Interviewer: How does a small protein grip a surface that combines exposed strand backbone, hydrophobic side chains, polar loops and a helix face of small residues? That is the problem at this site on molybdopterin-guanine dinucleotide biosynthesis protein B, from Pseudomonadota.

The target is: MKILAVSGWSGAGKTTLIAALIPLLKARGLSVSTVKHAHHGVTLDKPGKDSFVHAEAGAREVILTTQDGFAVFSRQPAPLEALLARLTPVDLVLVEGFKAEALPRLSVYREALGKPAPWPDEHLLAVAADTPLPNCPVAVLPLDKPGDIADFLIPALGLNKTGNG

The starting 87-residue minibinder is: SKEIPFTFHMKNGDEMLISIEQDEDGKFSAEVDIIALKEPSKKEVKRLIKIAKNVVKLAIKELFGVEVDDDVPIDIDINYPGGKISN

This is the structural model for those sequences.
Amino acid sequence: MKILAVSGWSGAGKTTLIAALIPLLKARGLSVSTVKHAHHGVTLDKPGKDSFVHAEAGAREVILTTQDGFAVFSRQPAPLEALLARLTPVDLVLVEGFKAEALPRLSVYREALGKPAPWPDEHLLAVAADTPLPNCPVAVLPLDKPGDIADFLIPALGLNKTGNG
Amino acid sequence: SKEIPFTFHMKNGDEMLISIEQDEDGKFSAEVDIIALKEPSKKEVKRLIKIAKNVVKLAIKELFGVEVDDDVPIDIDINYPGGKISN
């Protein structure tokens, strides 16, 4: 299982890129999941359960399940590793909101936001941008060509499983 | 204020990235970013919105112990290959 952090300033197009990448990566034979980290944990002093939610006495986690799907909540703040351990195993996890973690990183950049460059960053693999970035120390990928981004990410993350591809 | 992000995993493989916030006045709001594998039809959009609203309501009850009605402000974006639908 490989992990990629997707970062960028608010409004840069992180979610749009993630949404475009997932089906393209799946079409290339990869399983993909996403994780978004909380900046704050929530302490549940009095957990309630009067719907499809299942809670165990003394359990640290609660599962919300419905006829349409499920979610898992931690009663305490959880580190990224604990969140990842609860996922069904996949080839790639796309992670948003874990800027302080030492993860391979794809940064989304839009010129119009006027924000600082995402470098230097020792974990930065590439920048997906809507403008040329001539001083960028890593690959600059066209933000509007998510197929090219997917093709870059696969070898960069060691996701080539088929051998001759 | 308090903010709780979580993922709701759909049976079909779609995902909902949900963030619930409670402000200093105790009022709730939510953001939902739906990641759909294919462009949804109008009928599928309505279904996704209904599911998202129900999940937010159930999560507020579980996490905060508060029953809310359908008037919680919820911003929903549906993201799919090649596009986005905002509600």

Designer: It has to satisfy polar groups while fitting the nonpolar surface between them. All structures and outcomes here come from computation, not experiment.

Interviewer: The first round mutates the binder's fifth strand with K84E. What happens?

Designer: Predicted affinity decreases. K84 only grazes target T16, and the glutamate variant cannot be placed reliably. The charge reversal may matter, but that faint contact doesn't explain the loss. The starting design remains the incumbent, our best so far.

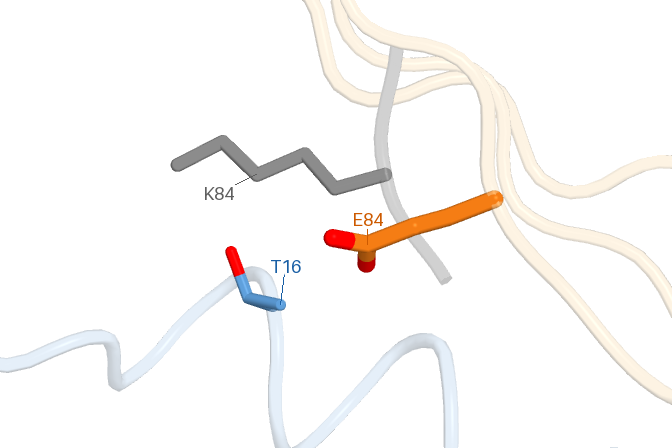
K84E beside target T16, with the old side chain gray, the new one orange and target residues blue. Here and below, any dashes link polar atoms that lie close in one sampled model; the discussion ignores those that don't recur across predictions.

Interviewer: What about L17F+L58I, in the second strand and the helix?

Designer: Predicted affinity is about the same, so neither is kept. L17 just reaches target T34, whereas F17 rests against T15, A19, I22 and T34. However, I58 loosens leucine's contact with target L64, and binder K61 loses its salt bridge to target D50. Gains and losses may cancel.

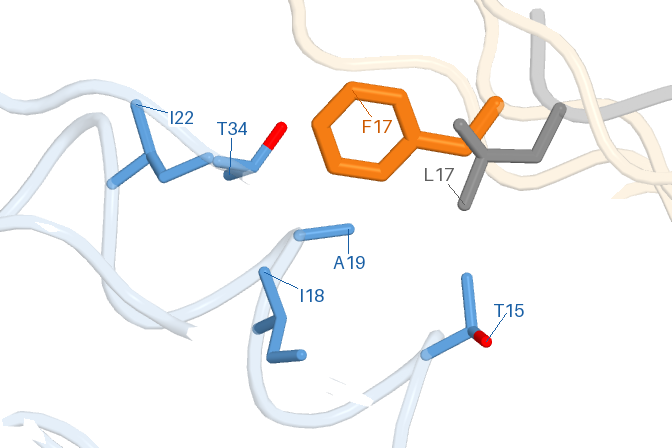
L17F with target T15, I18, A19, I22 and T34.

Interviewer: And V55I, in the helix?

Designer: It is expected to make little difference, and the incumbent stays. A glancing contact shifts from target L64 to T66, while binder L58 and K61 lose their contacts with target L64 and D50, respectively.

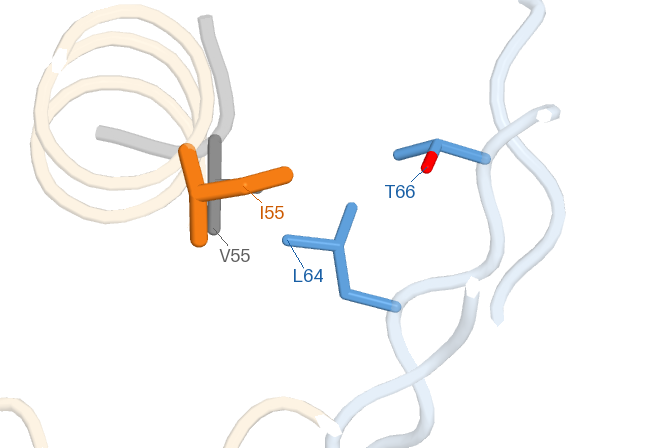
V55I with target L64 and T66.

Interviewer: What does K11N do, in the loop after the first strand?

Designer: It is expected to help, and gives a new incumbent. Like lysine, asparagine hydrogen-bonds to the backbone of target Q67 and pairs its main chain with D68. Packing against Q67 goes, as does binder I35's contact with target A19. A shorter, neutral side chain may suit this loop, though the contacts show no clear gain.

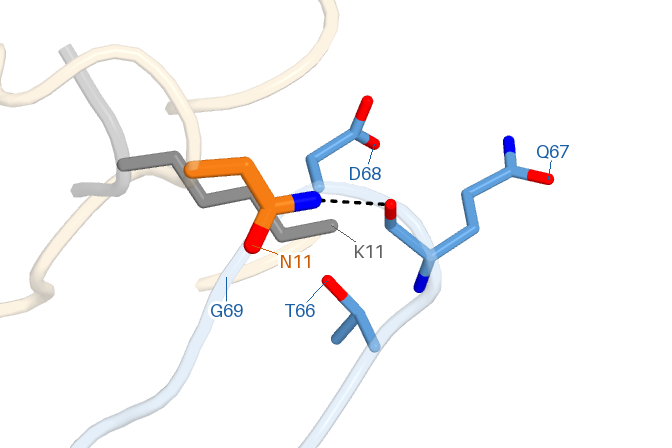
K11N with target T66, Q67, D68 and G69.

Interviewer: How does F6W fare, in the first strand?

Designer: Predicted affinity decreases sharply. F6 lies against target A71 and F73, while tryptophan has no dependable placement. Its double ring is perhaps too large for that spot.

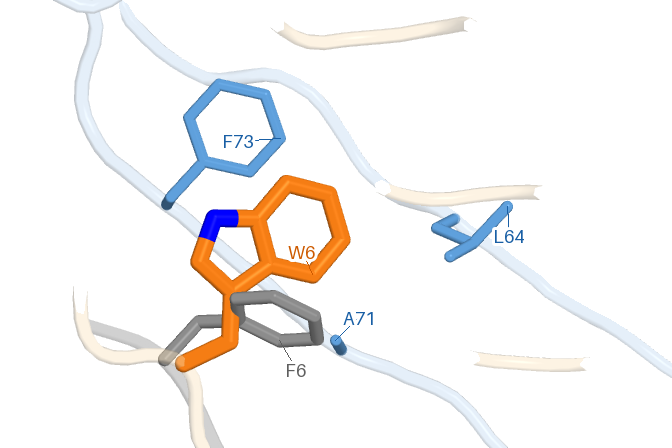
F6W with target L64, A71 and F73.

Interviewer: And F8H, along the same strand?

Designer: That is expected to hurt. F8 covers target T66, D68, G69 and F70, but histidine's position is uncertain. A smaller, polar ring probably covers this turn less well, so phenylalanine stays.

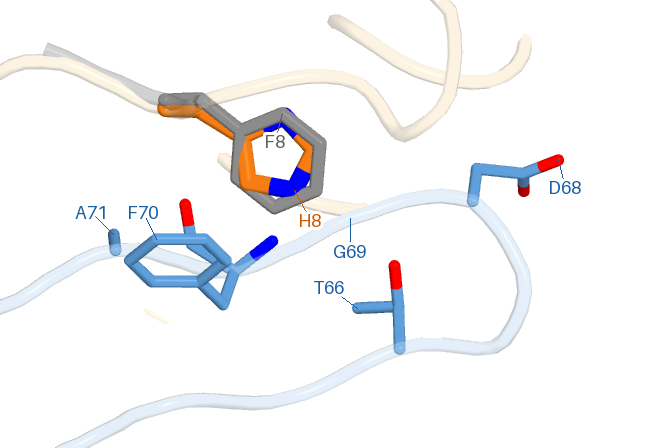
F8H with target T66, D68, G69, F70 and A71.

Interviewer: What about I4V, near the start of that strand?

Designer: Predicted affinity increases, and V4 joins N11 in the incumbent. I4 leans on target V42, whereas valine, one carbon smaller, makes no consistent target contact here. The contacts leave this gain unexplained.

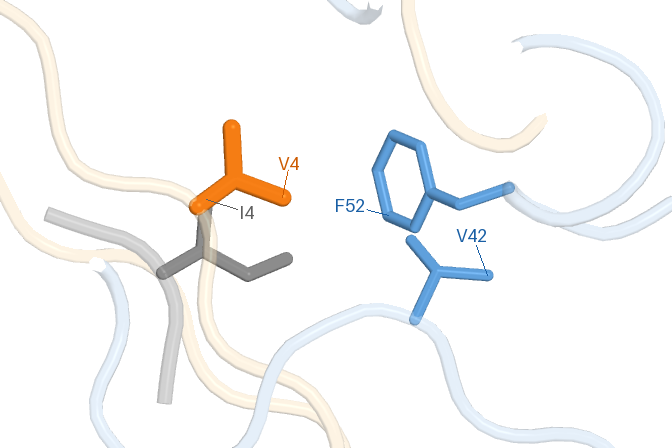
I4V with target V42 and F52.

Interviewer: What comes of H9G, also in the first strand?

Designer: It is expected to hurt, and is dropped. The backbone hydrogen bond to target F70 survives, but histidine's packing against that residue disappears. Glycine may also make the strand too flexible.

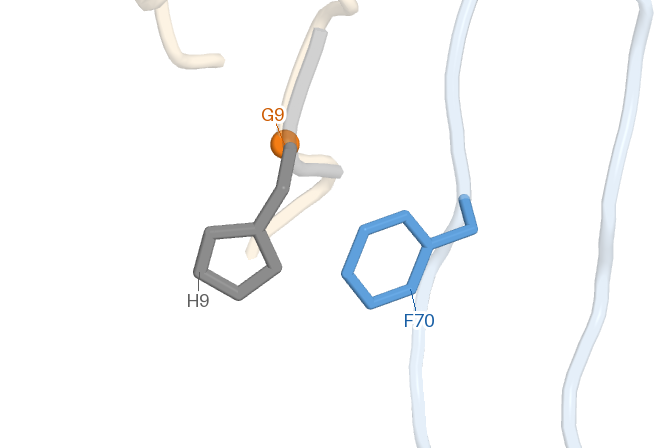
H9G with target F70.

Interviewer: And P81L, in the loop after the fourth strand?

Designer: There is a large decrease in predicted affinity. P81 sits against P23 and A27 on the target helix, and the leucine variant has no trustworthy arrangement. Proline's compact ring may both fit there and hold the loop in shape.

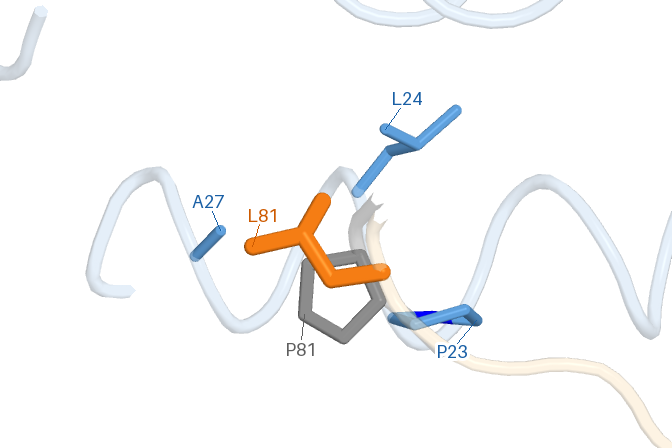
P81L with target P23, L24 and A27.

Interviewer: Back in the first strand, what does F6H do?

Designer: It is expected to hurt badly. Phenylalanine's contacts with target A71 and F73 give way to an uncertain placement. With both a larger ring and a smaller polar one disfavored, this spot seems to need phenylalanine's size and hydrophobicity together.

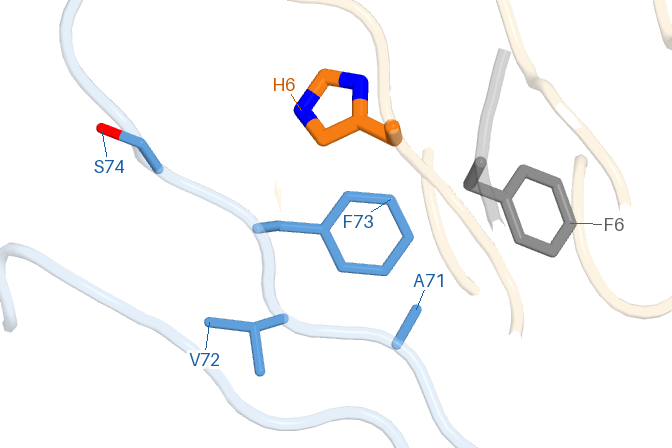
F6H with target A71, V72, F73 and S74.

Interviewer: What about I51S+N79I, in the helix and fourth strand?

Designer: Predicted affinity decreases steeply, and both are discarded. In the incumbent, I51 meets target D68, and N79 meets target A19 and A20. Neither replacement can be located with confidence. Serine may remove useful bulk, or branched isoleucine may fit poorly, but this round cannot separate them.

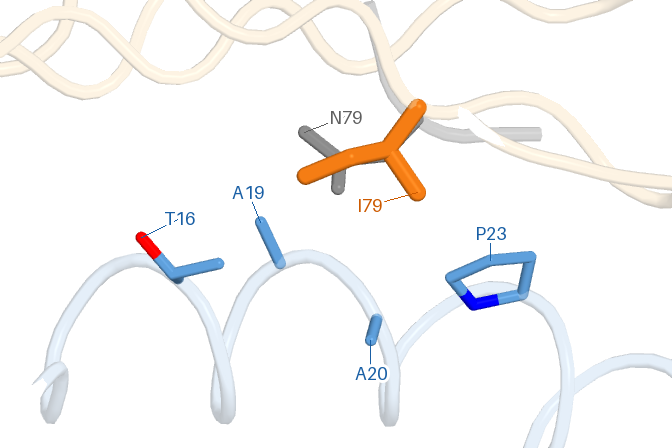
N79I with target T16, A19, A20 and P23.

Interviewer: How does the loop take P81F?

Designer: That is expected to hurt greatly. No reliable arrangement replaces proline's fit against target P23 and A27. As with leucine, hydrophobic bulk appears to be no substitute for proline's shape.

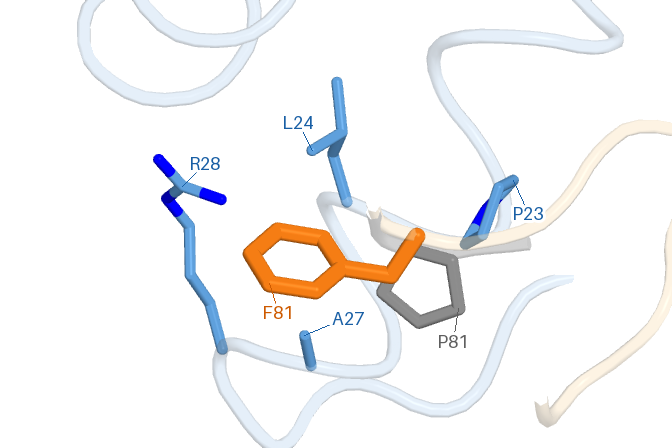
P81F with target P23, L24, A27 and R28.

Interviewer: And A36E, in the third strand?

Designer: Predicted affinity decreases a great deal. A36 only brushes target P23, and glutamate's position is unresolved. So light a contact explains little, though a long, charged side chain might disturb the binder's own packing.

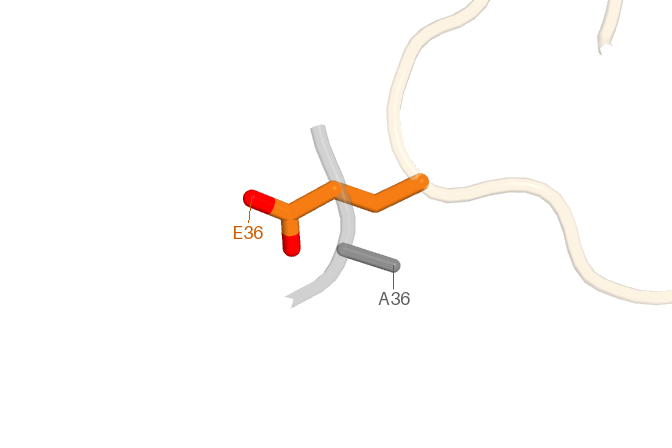
A36E, with no target residue close enough to be drawn.

Interviewer: What happens with F8V, in the first strand?

Designer: It is expected to hurt severely, leaving the incumbent unchanged. F8 spans target T66, D68, G69 and F70, while valine finds no clear seat. Taken with histidine, this suggests that the turn favors a broad, nonpolar ring.

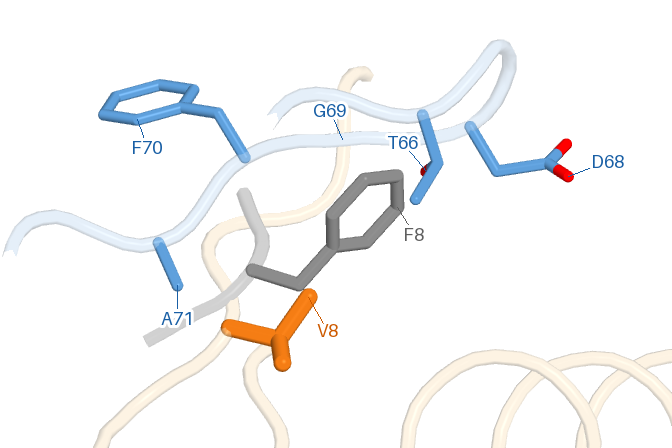
F8V with target T66, D68, G69, F70 and A71.

Interviewer: What about D33Y, in the third strand?

Designer: Predicted affinity increases greatly, and Y33 enters the incumbent. Aspartate touches only target A19. Tyrosine keeps that contact, extends over T15 and T16, and hydrogen-bonds to T16. A ring with a hydroxyl plausibly suits threonines, which offer both methyl and hydroxyl groups. Elsewhere, binder E3 gains contact with target A38.

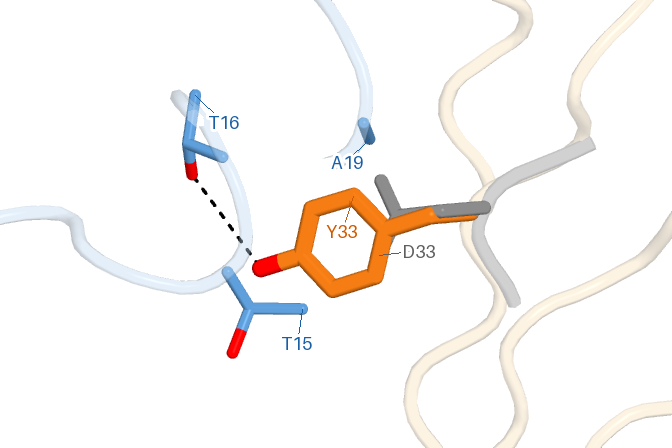
D33Y with target T15, T16 and A19.

Interviewer: And P5Q, in the first strand?

Designer: Predicted affinity decreases, so proline stays. P5 rests on target K36 and A38, while glutamine keeps only K36. Binder E3 also loses its salt bridge to target K36 and its contact with A38, suggesting that proline positions this end of the strand.

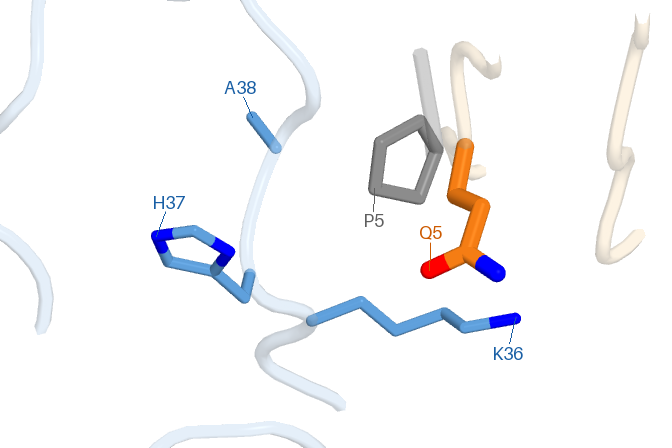
P5Q with target K36, H37 and A38.

Interviewer: What does E62R+N79M do, in the helix and fourth strand?

Designer: The pair is expected to help, and both are kept. Binder R62 retains glutamate's contact with target V62 and adds a hydrogen bond to the backbone of target I63. M79 lies on target A19 and A20 as asparagine does, but may match their methyl groups better. Binder V4 and L37 also gain contacts with target F73 and K26, respectively. Neither mutation can be credited alone.

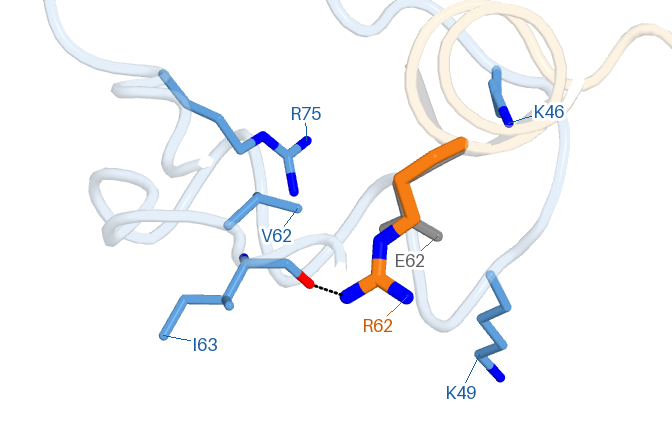
E62R with target K46, K49, V62, I63 and R75.

Interviewer: Which design is best overall?

Designer: The one carrying I4V+K11N+D33Y+E62R+N79M. Its interface is confidently modelled, and its predicted affinity is far above that of the starting design.

Its sequence is: SKEVPFTFHMNNGDEMLISIEQDEDGKFSAEVYIIALKEPSKKEVKRLIKIAKNVVKLAIKRLFGVEVDDDVPIDIDIMYPGGKISN

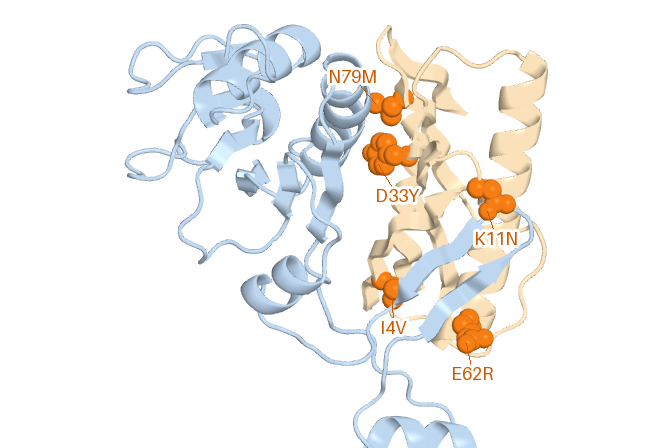
The final complex, with the target pale blue, the binder pale orange and side chains that differ from the start as orange spheres.

Interviewer: So what does this target want from a binder?

Designer: The predictions favor a first strand that bonds to the backbone of target F70 and carries closely fitted side chains: P5 against target K36 and A38, F6 against target A71 and F73, F8 over the turn around target G69, and H9 against target F70. They prefer valine at binder position 4 and asparagine at 11, though the reasons are unclear.

Along the target helix, they favor binder Y33 for packing and hydrogen bonding, and a compact P81. As a pair, they favor nonpolar M79 over that helix's alanines and R62 reaching the target's strand backbone.

They argue against resizing either phenylalanine or making it polar, replacing either proline, stripping H9 to glycine, introducing glutamate at binder positions 36 or 84, and combining I51S with N79I.